Fitting a Helical Minibinder to an Archaeal Protein

A lone cysteine sits in this binding site, on a helix it shares with a methionine and exposed glutamates. The target is a leucine-rich repeat domain-containing protein from a Thorarchaeota archaeon, and the binder is a 66-residue design with two helices. Every structure and outcome here is a prediction, with no affinity measurements behind it.

Target sequence: MVVESTLHYESRDGSGEEGALSEDTRELNLSHRRISEIDLRPLAKCPNLEVLDLSNNLLTQIDLWPLMKCKKLRQLRLRHNRLRRIDVTPLLDCPDLRTIDIDDTVEIVANYDMRAKKLRGLSLEELRGKHPLRWRFDSETMDPLIEVERVRNKLFTELNEIYCSPDNQQILHAELMCRLEAALEDALMREMARAERAEDYKRLYVLERGLEYIRQNAPVAR

Starting binder: SREEVRELFREYQRISQALQAQLEEAAEKGDPESFEKVKELHRQRAQALKRMAAAYARYRAELEAQ

The predicted pose of the binder on its target:
Amino acid sequence: MVVESTLHYESRDGSGEEGALSEDTRELNLSHRRISEIDLRPLAKCPNLEVLDLSNNLLTQIDLWPLMKCKKLRQLRLRHNRLRRIDVTPLLDCPDLRTIDIDDTVEIVANYDMRAKKLRGLSLEELRGKHPLRWRFDSETMDPLIEVERVRNKLFTELNEIYCSPDNQQILHAELMCRLEAALEDALMREMARAERAEDYKRLYVLERGLEYIRQNAPVAR
Amino acid sequence: SREEVRELFREYQRISQALQAQLEEAAEKGDPESFEKVKELHRQRAQALKRMAAAYARYRAELEAQ
């Protein structure tokens, strides 16, 4: 059975909704609805979404992170809104995205992903080449390595409380570090599960990139 | 030997502290050069960990032989 969800939005005419969203949803046209606020989290349950049209609304901000789950997205229309700035990082993993229609005045923010050279679909360079877009990388988008280190430090604290007494020697700390590095992938996966249950798609994306980084670039102690 | 593990742990710890400081700097600046320094320190820490883990295994083998 197909699980259906409902998308909610606020407009100048009151609250609105769009129901019957599912794995079968391929196109969603919400243009010309005077939308001022919208919650895209239900679209994380629409993996086959190809077109999202939010043009001609009153949006001043928008959270695009749920679209990280929409790997078949090919068109995103955001023109004729009141956006000042958008974070397009979740779109960099949409391999089929060919069209993004954004007002020329909007500042683009993108994470300097460790895997930026292997972008699929939408390219930051292509956006700049096709539009007079403003590009900025800022420190908020360098999160994957920072989050890996935060998870690592939390795991260290937990293991240290379990395995070491206040009188512990540097030898026991060397053992703790070896155990910590062997457990790090599992800890990251647990944090990813927490982020998904909380529908925190930005954190989920960051943790996924961090896990990929440690699997590809940093040897694990044997 | 016990001293070998201690020396390698101190090296690991020094690199880990430098990495933490560089992560804070990279988060503040948000530029590619700061991030490349993070990647280099990350590689150095992984190598230090590997050396420390090997020394620790040898030390434990010595203890078990007693």

Edits always refer to the binder, and each mutant is built on and compared with the running best.

1. Problem: What does M52F+Y56F do on the second helix? Solution: Predicted affinity decreases, and the mutant cannot be placed reliably on the target. In the starting design, Met52 rests on target Ala174 and Met177, while Tyr56 hydrogen-bonds to target Glu175. Phenylalanine lacks the hydroxyl for that bond, a possible cost, but the edits are not tested separately.

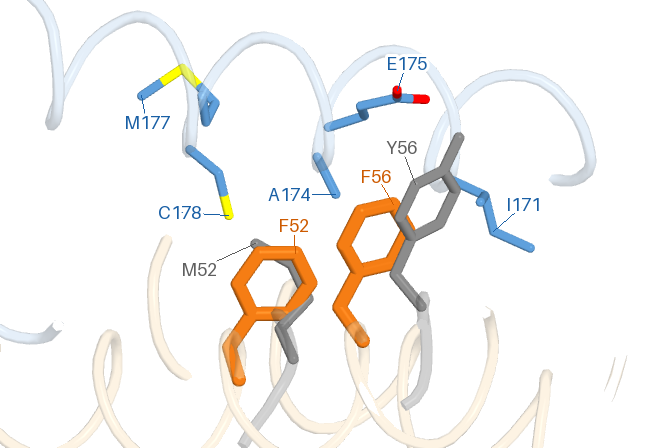
M52F+Y56F near target Ala174, Glu175 and Met177, with old side chains gray, new ones orange and target residues blue. The close-ups each come from a single predicted structure, whose polar contacts are dashed; the description keeps to bonds found in a majority of the models.

2. Problem: How does F9Y fare on the first helix? Solution: Predicted affinity is essentially unchanged, so Phe9 stays. Tyrosine keeps the contacts with target Gln170 and His173, reaches Ala174 and adds a hydrogen bond to His173. That bond may only repay the cost of taking a hydroxyl out of water.

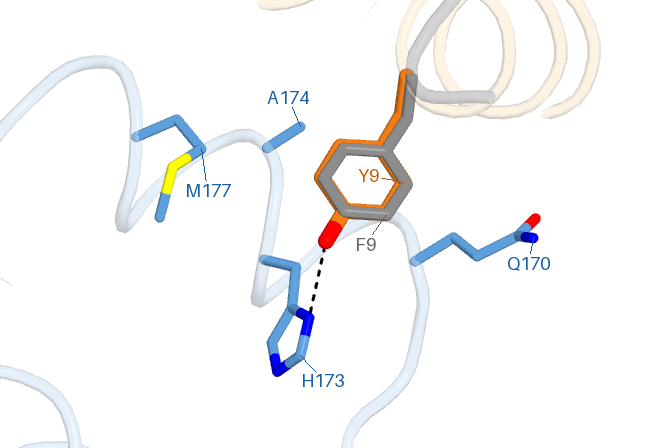
F9Y beside target Gln170, His173 and Ala174.

3. Problem: What follows from R10I+Y12R+Y56R? Solution: Predicted affinity decreases, and no dependable pose emerges. Binder Arg10 only grazes target Gln170, but Tyr12 hydrogen-bonds to target Arg152 and lies against Met177. Arginine at position 12 could repel Arg152, and replacing Tyr56 removes its ring from target Glu175. Either might contribute.

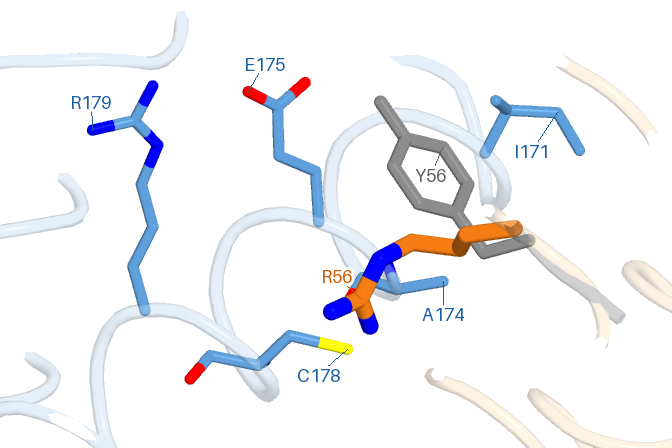
Y56R laid onto the earlier design's pose, near target Ala174, Glu175 and Cys178.

4. Problem: How does the binder respond to M52Y+Y59L? Solution: Predicted affinity again decreases, with the binding pose uncertain. Tyrosine at 52 would bring a polar hydroxyl toward the nonpolar target Ala174 and Met177, while leucine replaces a ring that rests on target Ile171. The cause remains unresolved.

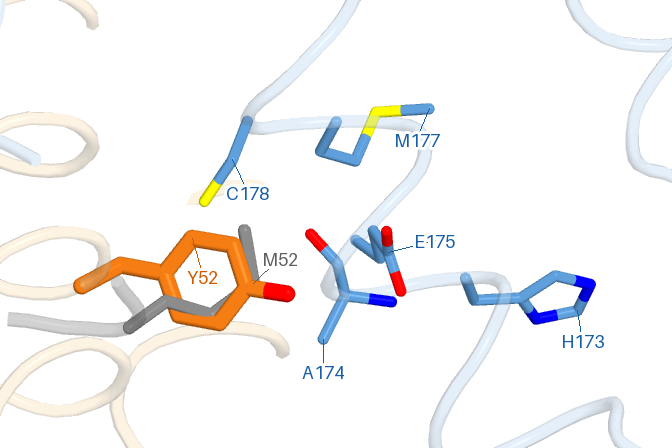
M52Y among target Ala174, Met177 and Cys178.

5. Problem: What happens with K39R+L49F+R60K? Solution: Predicted affinity increases, and this mutant becomes the running best. Binder Lys39 only brushes target Tyr213, whereas Arg39 forms a salt bridge with target Asp143 and lies against Leu145. Phe49 keeps leucine's contacts with target Met177 and Glu181 and extends to Cys178 and Pro219. Position 60 has no steady partner before or after. Charge pairing and broader packing are plausible sources of the shared gain.

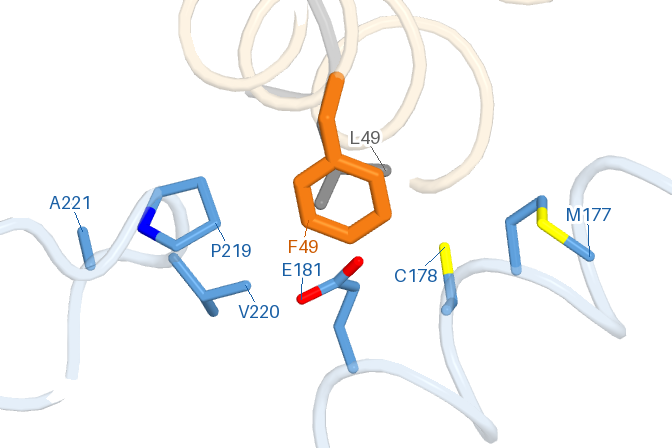
L49F beside target Met177, Cys178, Glu181 and Pro219.

6. Problem: Where does V5F+F35A leave the design? Solution: Predicted affinity holds about level, and neither edit is kept. Binder Phe35 covers target Tyr112, Phe137, Asp143 and Ile146, but alanine barely reaches Asp143. Meanwhile, Phe5 adds target Gln170 and Ala174 to valine's contact with Ile171, and binder Lys60 pairs with target Glu175. Gains at one end may offset losses at the other.

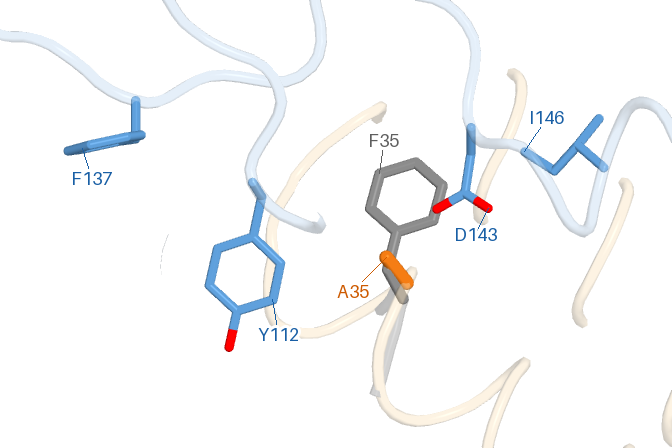
F35A facing target Tyr112, Phe137, Asp143 and Ile146.

7. Problem: What is the effect of L23I+F35Y+R39K? Solution: Predicted affinity decreases. Binder Ile23 touches target Ile146 and Glu149 just as leucine does. Tyr35 trades target Ile146 for Asp113 and Leu145, and Lys39 gives up the salt bridge to Asp143. Binder Val38 also leaves Leu145. The missing bridge is a reasonable suspect, though unproven.

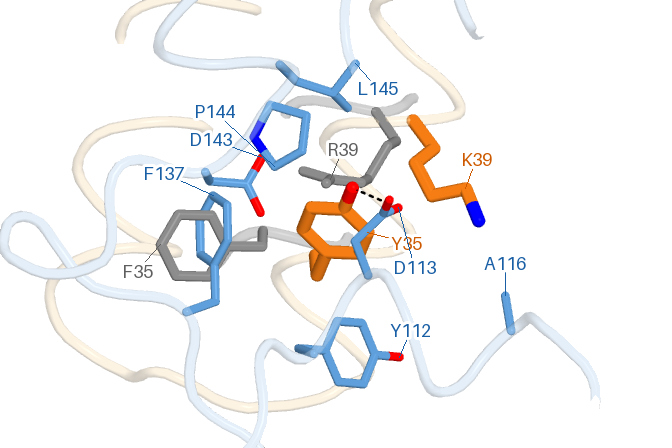
F35Y+R39K around target Tyr112, Asp113, Asp143 and Leu145.

8. Problem: What comes of H42P+A46D, midway along the second helix? Solution: The pair decreases predicted affinity. Binder His42 touches target Leu145 and Tyr213, but proline retains only Tyr213. Asp46, like the alanine before it, meets target Pro219. Binder Val38 and Arg39 lose Leu145 as Leu23 picks it up, and Tyr12 loses its bond to target Arg152. Such scattered changes suggest that proline, which lacks a backbone hydrogen-bond donor, distorts the helix.

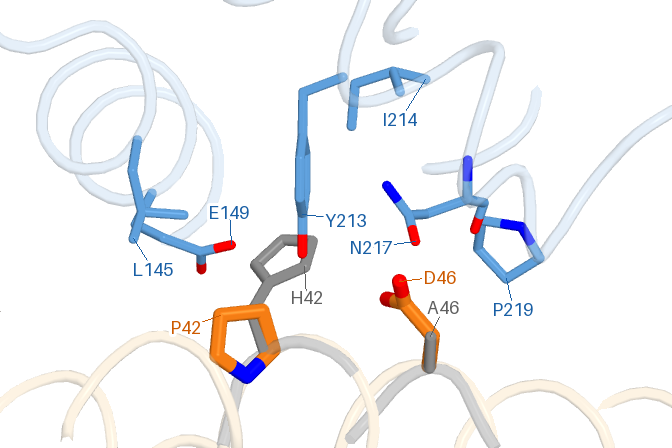
H42P+A46D near target Leu145, Tyr213 and Pro219.

9. Problem: What about H42W alone? Solution: Predicted affinity increases, and Trp42 joins the running best. It preserves histidine's contacts with target Leu145 and Tyr213, adds Ile214 and Asn217, and hydrogen-bonds to Glu149. This single edit owns the gain, probably because its larger ring covers more of a partly hydrophobic patch while still offering a polar NH.

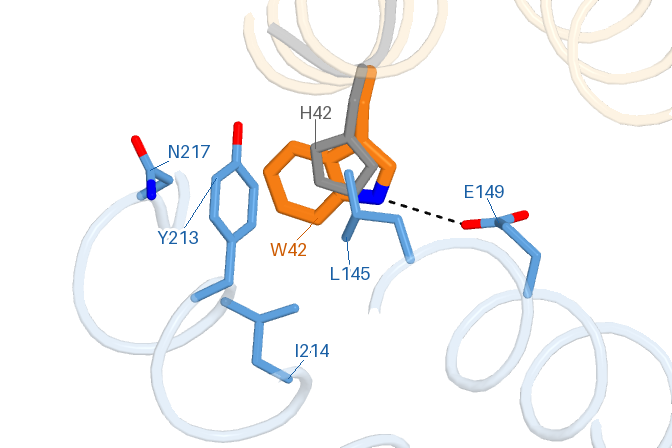
H42W among target Leu145, Glu149, Tyr213, Ile214 and Asn217.

10. Problem: How does F35I+K50A turn out? Solution: Predicted affinity decreases. Binder Ile35 keeps target Phe137 but loses Asp143 and Ile146, while Ala50 touches target Pro219 as lysine does. Binder Trp42 also loses its bond to Glu149. Reduced packing at 35 may matter here because, unlike in mutant 6, nothing is gained elsewhere.

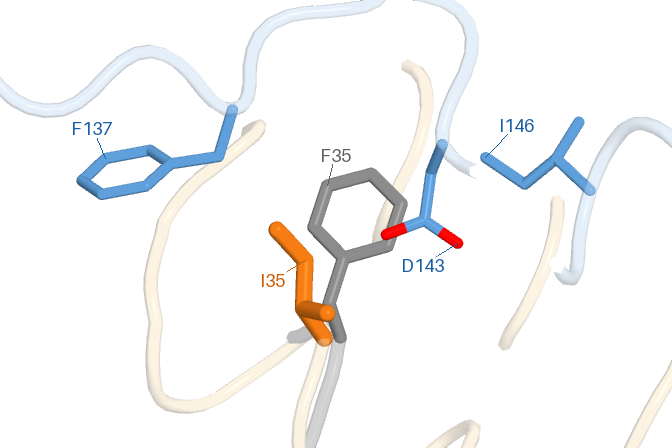
F35I beside target Phe137, Asp143 and Ile146.

11. Problem: What does K50R+M52F bring? Solution: Predicted affinity increases, and both edits carry forward. Binder Arg50 leaves target Pro219 and only skims Asn217 and Ala218. Phe52 keeps target Ala174 and exchanges Met177 for Cys178. Binder Tyr56 also reaches Cys178, and Phe9 gains Ala174 and Met177, although binder Arg2, Val5 and Arg6 lose their contacts around target Gln170 and Ile171. The aromatic rings seem to settle better around this helix. M52F also appears in mutant 1, which now casts suspicion on Y56F, though the backgrounds differ.

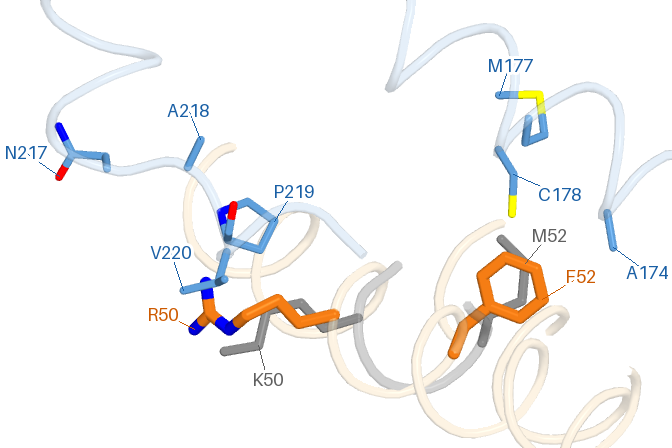
K50R+M52F near target Ala174, Cys178, Asn217 and Ala218.

12. Problem: What does G30A do in the connecting loop? Solution: Predicted affinity barely moves, and glycine stays. Binder Gly30 grazes target Phe137, and alanine adds only a faint touch on Ser139, apparently too peripheral to matter.

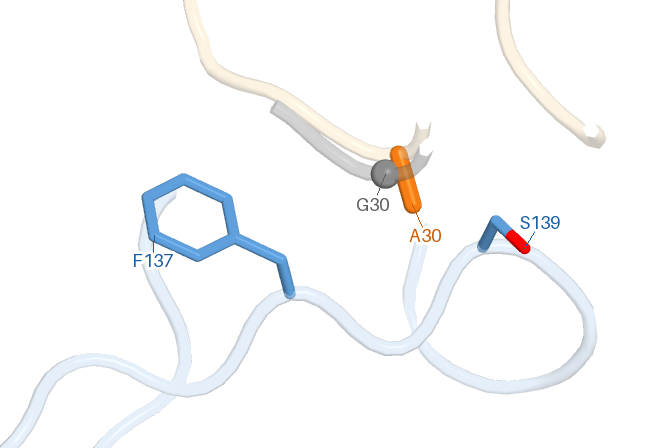
G30A near target Phe137 and Ser139.

13. Problem: How does L19Y play out? Solution: Predicted affinity decreases. Binder Tyr19 lies against target Glu149, which leucine hardly reaches here. Elsewhere, binder Tyr12 and Arg45 lose a hydrogen bond and packing, respectively, with target Arg152, and Arg43 loses its bond to target Tyr213. Binder Arg39 takes up Tyr213, Phe35 gains target Tyr112 and Arg50 bonds to the backbone of target Asn217. The bulky ring may shift the interface unfavorably, but these mixed changes do not settle why.

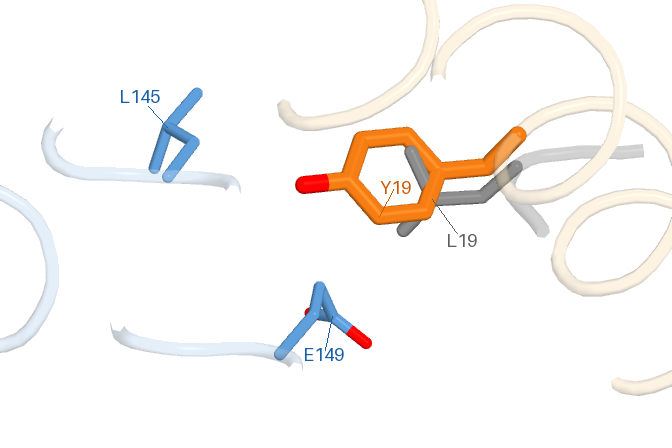
L19Y beside target Leu145 and Glu149.

14. Problem: What results from L23I+A27L, late in the first helix? Solution: An increase in predicted affinity makes this the running best. Binder Ile23 keeps target Ile146 and Glu149, while Leu27 nestles against Ile146, which alanine scarcely touches. Binder Val38 loses target Leu145. Better hydrophobic cover of Ile146 is the likely benefit, although A27L is never tested alone.

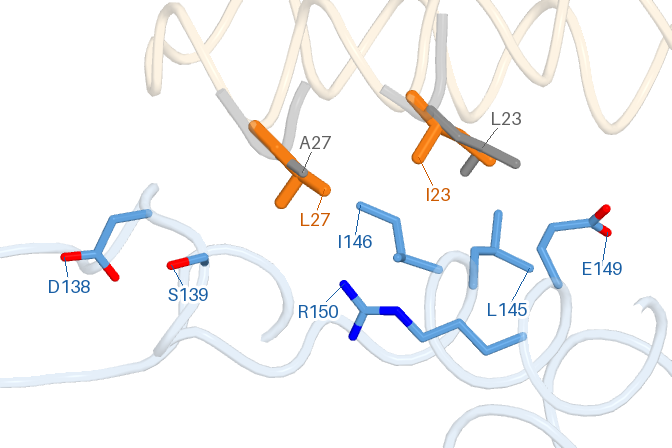
L23I+A27L around target Ile146 and Glu149.

15. Problem: What happens with P32R+F35L+R45E? Solution: Predicted affinity decreases sharply, leaving no trustworthy pose. In the running best, binder Pro32 and Phe35 both rest on target Tyr112 and Phe137. Binder Arg45 forms a salt bridge with target Glu149, despite lying close to the like-charged Arg152. Glutamate could suit Arg152 but repel Glu149, while the other edits may disturb the aromatic patch. Their shares cannot be separated.

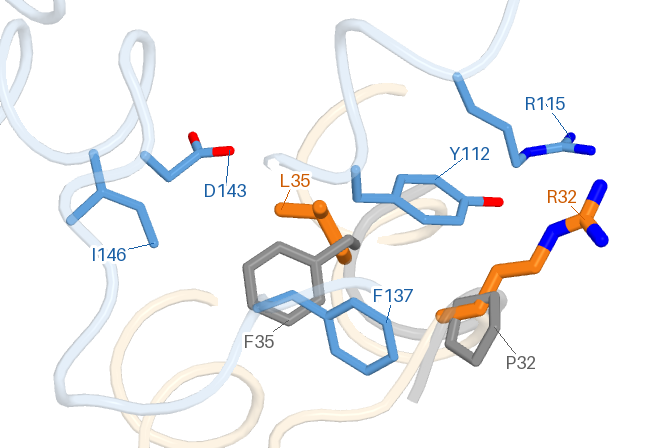
P32R+F35L near target Tyr112, Arg115 and Phe137.

The best design overall is mutant 14, carrying L23I+A27L+K39R+H42W+L49F+K50R+M52F+R60K. Its predicted affinity is far above that of the start, and its interface is modelled with confidence.

Final binder: SREEVRELFREYQRISQALQAQIEEALEKGDPESFEKVRELWRQRAQAFRRFAAAYARYKAELEAQ

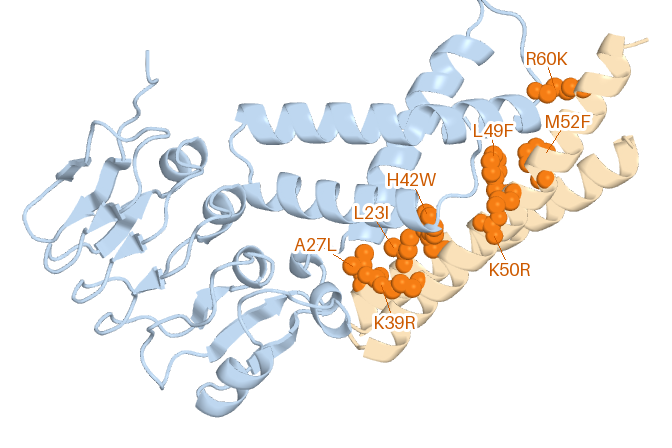
The final complex, with the target pale blue, the binder pale orange and side chains that differ from the start as orange spheres.

The predictions favor broad hydrophobic cover of this target. The clearest case is tryptophan at binder position 42, against target Leu145, Tyr213 and Ile214; its bond to Glu149 does not persist in the final model. Combined edits support phenylalanines at 49 and 52 around target Cys178, and aliphatic side chains at 23 and 27 over Ile146. Binder Phe9 covers target His173 to Met177, while Pro32 and Phe35 cover Tyr112 and Phe137.

Polar partners complete the modelled interface: binder Arg39 with target Asp113 and Asp143, Arg45 with Glu149, Tyr12 with Arg152 and Glu181, and Tyr56 and Lys60 with Glu175. The predictions disfavor tyrosine at 19 and, less certainly because those edits come in groups, proline at 42, shrinking Phe35 without compensation, or replacing Tyr12, Arg39, Arg45 or Tyr56.